# Reading the interface between an antibody Fv and a PilZ domain

Our starting design was an antibody Fv, set against a loop and the neighbouring strands of a PilZ domain-containing protein from Myxococcota. All structures and outcomes here were computed rather than measured, so the binding effects could be mistaken.

The target sequence: MSHFRAHERRSVRLPVDLVGQRSGASSRGLVIDVSLAGAGLETEEALLAGEHLTISFATPTLWDPLVVMAVVAWAQPPQWIDAPEAGGRGRLVARAGVQFEFAAPADVLAMFDMLSAL

The starting design: VH: QVQLQESGPGLVKPSETLSLTCTVSGYSIIGIDPWGWIRQPPGKGLEWIGSILYGESPHYNPSLKTRVTISVDTSKNQFSLKLSSVTAADTAVYYCARLYRKPPTKPGVPRRPNFIWGQGTMVTVSS VL: QSALTQPPSASGSPGQSVTISCTGTSSDIGGYNGVSWYQQHPGKAPKLMIYEVSKRPSGVPDRFSGSKSGNTASLTVSGLQAEDEADYYCSSRLKPPRLVFGGGTKLTVL

Backbone model:
């Protein structure tokens, strides 16, 4: 029986919806690595360290998104990621790290199950 | 305001490929919502063709699986349907849709709209 | 991949109630709380009336109600009105992101 080890980060590319708790604004993000404790994000708009977010994950095994609270642990301003090419353009990407905030043990278990199914 | 619009040829010859595009405005197809194709032959019921969630392989109705391809073009905010080797049985109104997911109920997460269907486009397969 | 089973027709008089059944399996209706009901008037696109078994979208009158028991979902239309005459389709979630539809029920208001 294989188990996902706590705090072991995996490289992924998981689309997520983000909602700022103070602003109520929603945006799109991409999780680029994830563990039971937190995630690395790429976003179109910069985040602020200390900002509280609601993160919604889609999974192939659940109809309802997994919804997790998080706090931004660190954030970088937007930077060009790709070098420009003929006809192609780089894009602005803001990177951030978040720590998950679980309200109940069931939420931790739900995250564990999601990560185990990756 | 989120809108979906189907486009493509209304007439397709037997044995050829039916090709439709759904253009989504007012909402990004990059995210956690699945996007789907549904059809309705004249005088008959609704049939789910397939669905795609961005970043994952598409899923198809087993009865159509060998003939169906669904794809996404994020630069145009579009997703597409190809159905190969068509016959008269493939004559139908074709709908694109944003498929329902339960909206998050946690504080600070806005409610999403319900299922949104395109207006539908009639595709006739005729020799 | 089997279609959900609905009666082909149902009828009632104005002011009465009608219930339309939708029978599936433990792999769809019995296994998920993702039953939806759609109303379709001739020449129109389907309109969502019920989602998640029993919830109504904004703008749908409360005389439309949904329930399920085991592998059978039900739509009840109370206080029938002439405009309720339409085709009604159930759908259910399967393993995500798959769906299945019922064959439809023509509701006639007598």

Numbering ran sequentially along each chain, and residues marked VH or VL belong to the binder. CDR-L3 lay along the target loop around W63, with VL R93 forming a salt bridge to target D64. VH R101 hydrogen-bonded to that loop's backbone, VH I32 rested against target V16, D17, A58 and P65, and CDR-H2 reached target P15, A58 and P60. Each variant was compared with the best design so far, which we'll call the reference.

## 1. VL P97R

As for VL P97R, the binder ended up with far better predicted binding. The proline in CDR-L3 had only grazed target W63, whereas arginine hydrogen-bonded to the backbone of target T59 and L62. Exposed carbonyls in a loop are natural partners for arginine's long, hydrogen-donating side chain, which probably explains the gain.

The surroundings shifted too. VH R101 exchanged its backbone bonds to target L62 and W63 for a salt bridge with target D17, and VH E56 eased away from target P60. This variant became the reference.

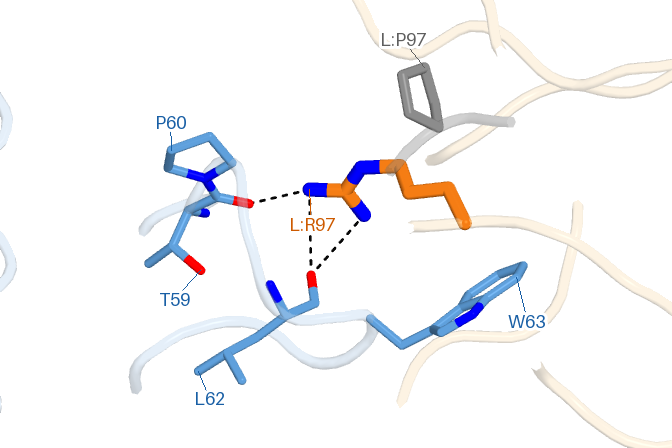
VL P97R, with the old side chain in gray, the new one in orange, and target T59, P60, L62 and W63 in blue. Each close-up shows one of several predicted models, with close polar atoms joined by dashes; only those that persist from model to model count as bonds in the text.

## 2. VL R98Q

Once VL R98Q was made, the modelled interaction with the target was undermined. This CDR-L3 arginine had been at the fringe of target W63. With glutamine, the backbone hydrogen-bonded to W63, and VH Y27 gained a bond to target R28. Those additions don't explain the decline, and the arginine stayed.

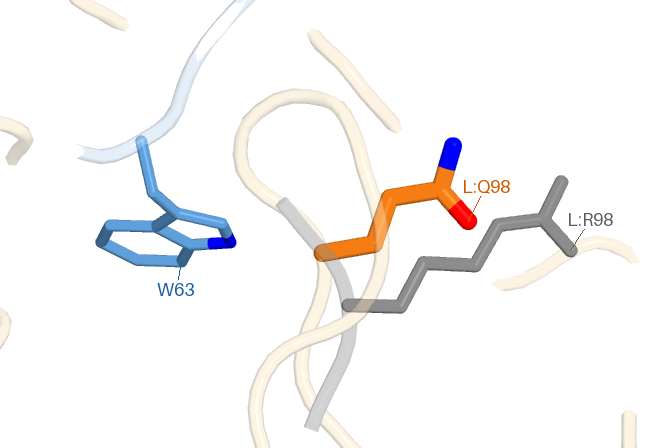
VL R98Q beside target W63.

## 3. VH Y27F

The thing to know about VH Y27F is that it weakened the predicted interaction. The CDR-H1 tyrosine had lightly brushed target D17 and R28, and phenylalanine brushed only R28. The substitution removed just a hydroxyl, which may have suited those charged neighbours, although such faint contacts were thin evidence. We kept the tyrosine.

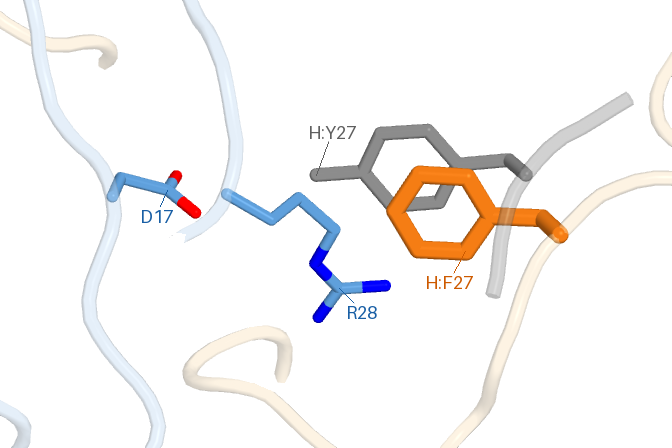
VH Y27F near target D17 and R28.

## 4. VH Y54T

With VH Y54T, the binder was predicted to bind worse. In CDR-H2, the tyrosine had lain against target P15, while threonine made no lasting contact. Aromatic rings pair well with proline, and threonine was presumably too short to substitute. VH R101 also lost its contact with target P65. New contacts from VH Y27 to target R28 and from VL R97 to target T61 evidently did not compensate, so the reference stood.

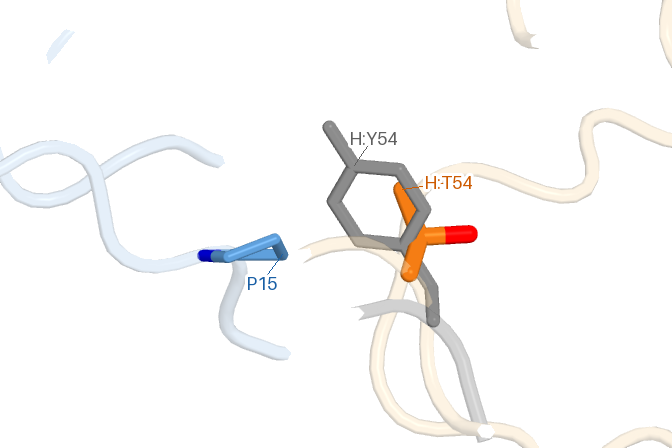
VH Y54T next to target P15.

## 5. VH K102N

Once VH K102N was in place, the computed interaction weakened. The CDR-H3 lysine had rested against target D64 and hydrogen-bonded to it through its own backbone. Asparagine still touched D64 and still made a hydrogen bond. What disappeared was a positive charge beside an acidic residue, a plausible cost even without a salt bridge. Lysine was retained.

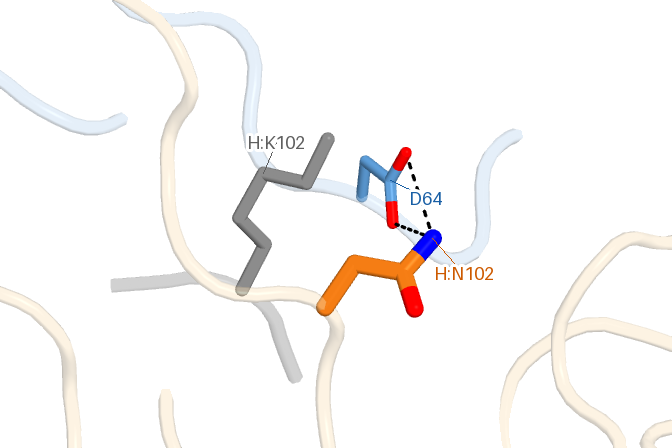
VH K102N alongside target D64.

## 6. VH E56F

The thing to know about VH E56F is that it strengthened the predicted interaction. Glutamate at this CDR-H2 position had hardly reached target T59 and P60. Phenylalanine settled against both and against target A58, a largely nonpolar patch that likely suited a ring better than a carboxylate.

CDR-L3 also gained hydrogen bonds, from VL R97 to the backbone of target P60 and T61, and from the VL R98 backbone to target W63. This became the new reference.

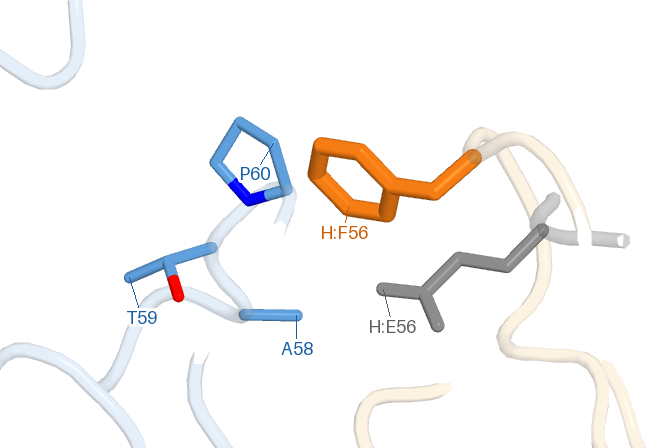
VH E56F with target A58, T59 and P60.

## 7. VH P104T

As for VH P104T, the binder was expected to bind about as well as before. The CDR-H3 proline had skimmed target D17, V19 and S56. Threonine fitted more closely against them and hydrogen-bonded to S56. So why no gain? Perhaps the new contacts only repaid the loss of proline's rigidity. The substitution was not carried forward.

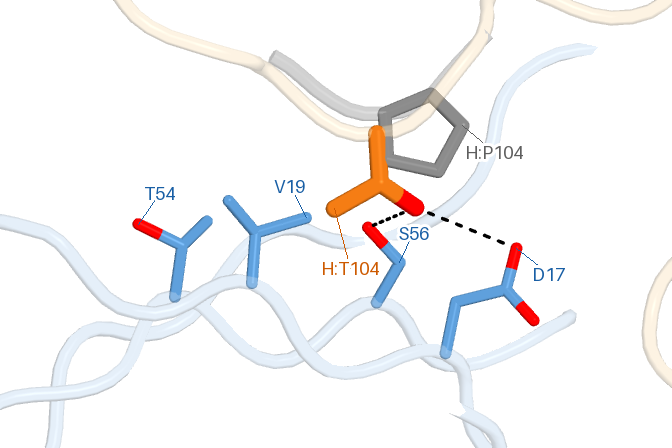
VH P104T facing target D17, V19, T54 and S56.

## 8. VH Y27F and VH F56V

Once VH Y27F and VH F56V were made together, the modelled interaction suffered. In the reference, VH Y27 leaned on target R28, but phenylalanine held no stable contact. At VH 56, valine kept target P60 and let go of A58 and T59, suggesting that a small hydrophobic side chain could not span the patch.

Because Y27F had already hurt on its own in an earlier background, we couldn't say how much of the loss belonged to valine. Neither substitution was kept.

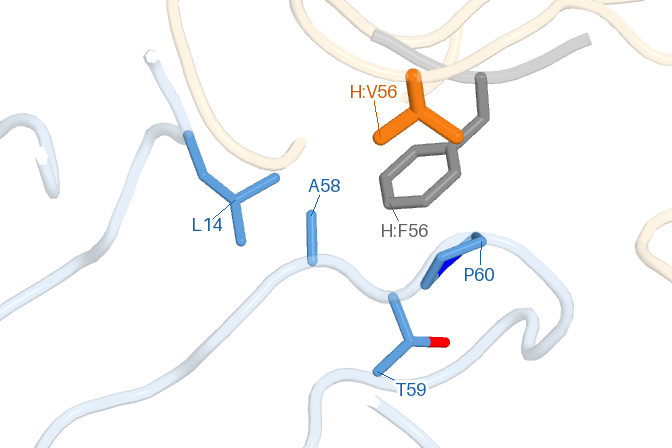
VH F56V near target L14, A58, T59 and P60.

## 9. VL K95D

The thing to know about VL K95D is that it greatly weakened the predicted interaction. The CDR-L3 lysine had lain against target L62, where its long hydrocarbon stem could meet the leucine. Aspartate made no persistent contact.

The damage spread, as VL L94 lost its backbone bond to target W63 and VL R97 lost its bonds to target T59 and T61. A short, negative side chain probably unsettled the way CDR-L3 met the target loop. The reference was unchanged.

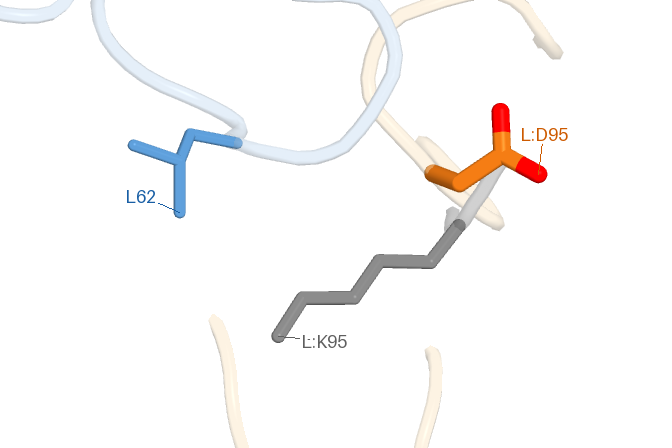
VL K95D beside target L62.

## 10. VH G55S and VH T105P

With VH G55S and VH T105P together, the binder ended up with better predicted binding. In CDR-H2, glycine had made no regular contact, and serine just reached target L14 and P15. In CDR-H3, threonine had grazed target V19, whereas proline nestled against target T54 and V67.

Proline offered these strand residues a compact nonpolar surface and may have stiffened CDR-H3. Still, neither substitution was tested alone, so the credit belonged to the pair. Both entered the new reference.

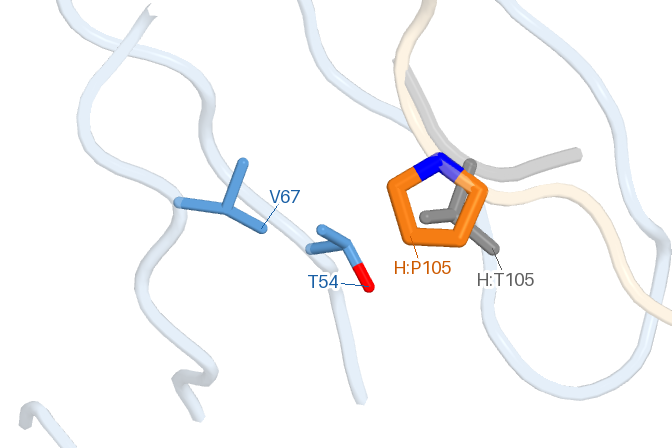
VH T105P with target T54 and V67.

## 11. VH S55N and VH F56R

Once VH S55N and VH F56R were introduced, the computed interaction was undermined. Asparagine traded serine's faint contacts with target L14 and P15 for an equally faint one with target R13. The phenylalanine had covered target A58, T59, P60 and, by now, L118, while arginine only skirted those residues and L14. VH Y27 also lost a hydrogen bond to target R28.

A charged side chain was probably a poor match for that patch, though the pairing left its share uncertain. Both substitutions were dropped.

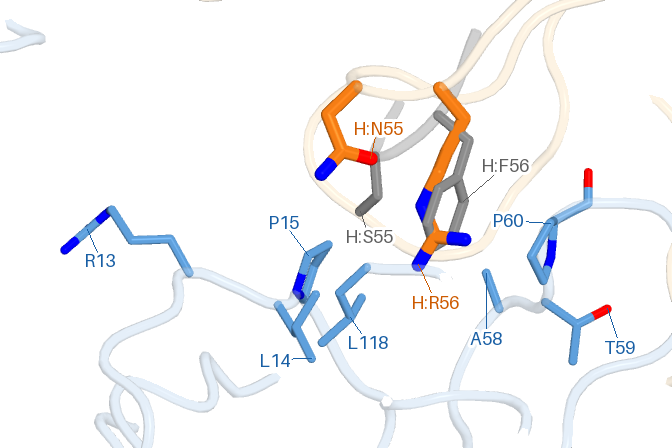
VH F56R and VH S55N among target R13, L14, P15, A58, T59, P60 and L118.

## 12. VH L99K

The thing to know about VH L99K is that it sharply weakened the modelled interaction. Both leucine and lysine at this CDR-H3 position touched target W63. The losses came elsewhere: VH Y27 against target R28, the VH K102 backbone bond to target D64, and VH P107 against target Q21. Placing a charge in the hydrophobic surroundings of the tryptophan may have disturbed the neighbouring binder loops. Leucine stayed.

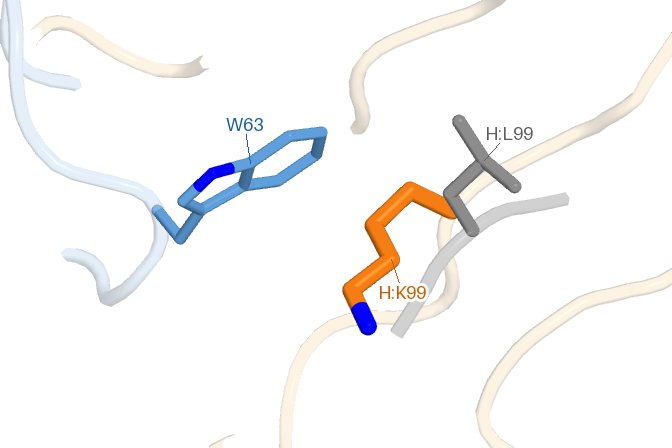
VH L99K next to target W63.

## 13. VL R97P

As for VL R97P, a return to the starting residue, the binder was predicted to bind worse. Proline preserved the close fit against target T61, L62 and W63, but lost the hydrogen bonds to the target backbone from T59 through L62. It can donate from neither its side chain nor its backbone.

VH H59 picked up a bond to the backbone of target P60, while VH Y27 slipped off target R28. The result supported hydrogen bonding as the source of arginine's advantage, and arginine remained.

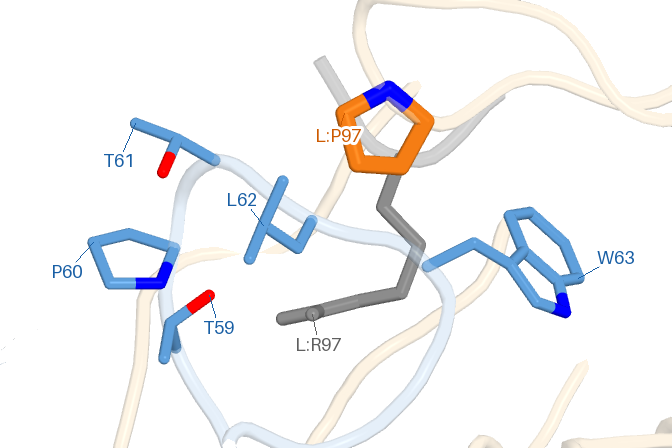
VL R97P along target T59, P60, T61, L62 and W63.

## 14. VH S28E

Once VH S28E was made, the predicted interaction stayed about where it was in the reference. Serine and glutamate at this CDR-H1 position both hydrogen-bonded to target R28 through their backbone. No salt bridge appeared, so the side chain seemed to matter little. Serine was kept.

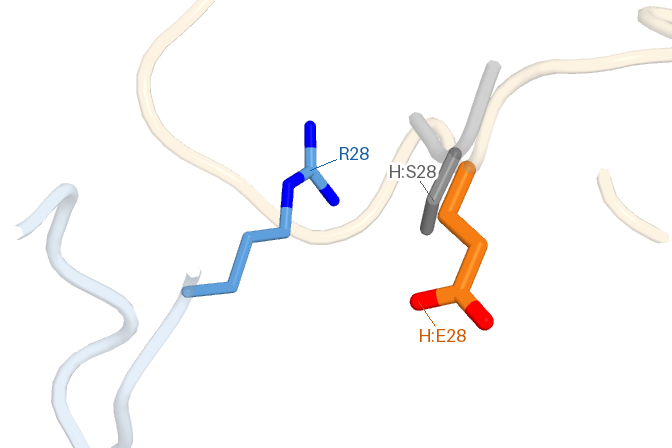
VH S28E beside target R28.

## What this target wanted from a binder

The best design was variant 10, carrying VL P97R, VH E56F, VH G55S and VH T105P. It was predicted to bind far better than the start, with a confidently modelled interface.

Its sequence: VH: QVQLQESGPGLVKPSETLSLTCTVSGYSIIGIDPWGWIRQPPGKGLEWIGSILYSFSPHYNPSLKTRVTISVDTSKNQFSLKLSSVTAADTAVYYCARLYRKPPPKPGVPRRPNFIWGQGTMVTVSS VL: QSALTQPPSASGSPGQSVTISCTGTSSDIGGYNGVSWYQQHPGKAPKLMIYEVSKRPSGVPDRFSGSKSGNTASLTVSGLQAEDEADYYCSSRLKPRRLVFGGGTKLTVL

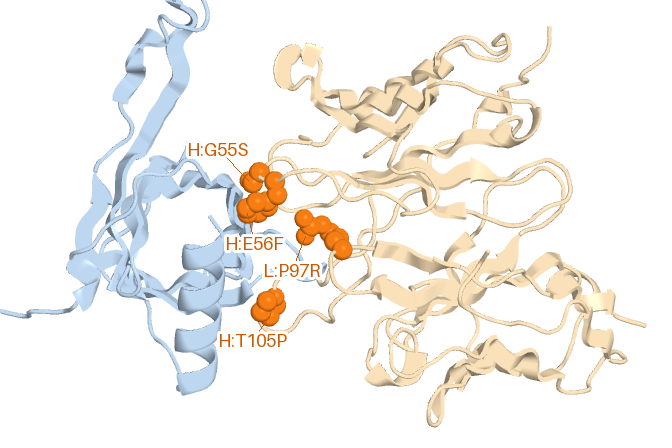
The whole final complex, with the target in pale blue, the binder in pale orange, and side chains that differ from the start as orange spheres.

The predictions favored a firm hold on the target loop from A58 to P65. That meant arginine at VL 97 to bond with the backbone, lysine at VL 95 against target L62, and leucine at VH 99 beside target W63. Positive residues flanked target D64, with VL R93 forming a salt bridge and VH 102 preferring lysine to asparagine. Arginine also beat glutamine at VL 98, for unclear reasons.

Around that core, the models favored aromatic rings: VH F56 over target A58 to P60, VH Y54 against target P15, and VH Y27, with its hydroxyl, at target R28. The pairing of VH S55 and VH P105 extended contact across the strands. There, VH R101 and VH D33 also formed salt bridges with target D17 and R28, respectively, though neither position was varied.

Above all, the predictions argued against aspartate at VL 95, lysine at VH 99 and proline at VL 97. They also discouraged shrinking the CDR-H2 rings or leaving a charge at VH 56. An extra hydrogen bond at VH 104 or an acid at VH 28 brought no clear predicted benefit.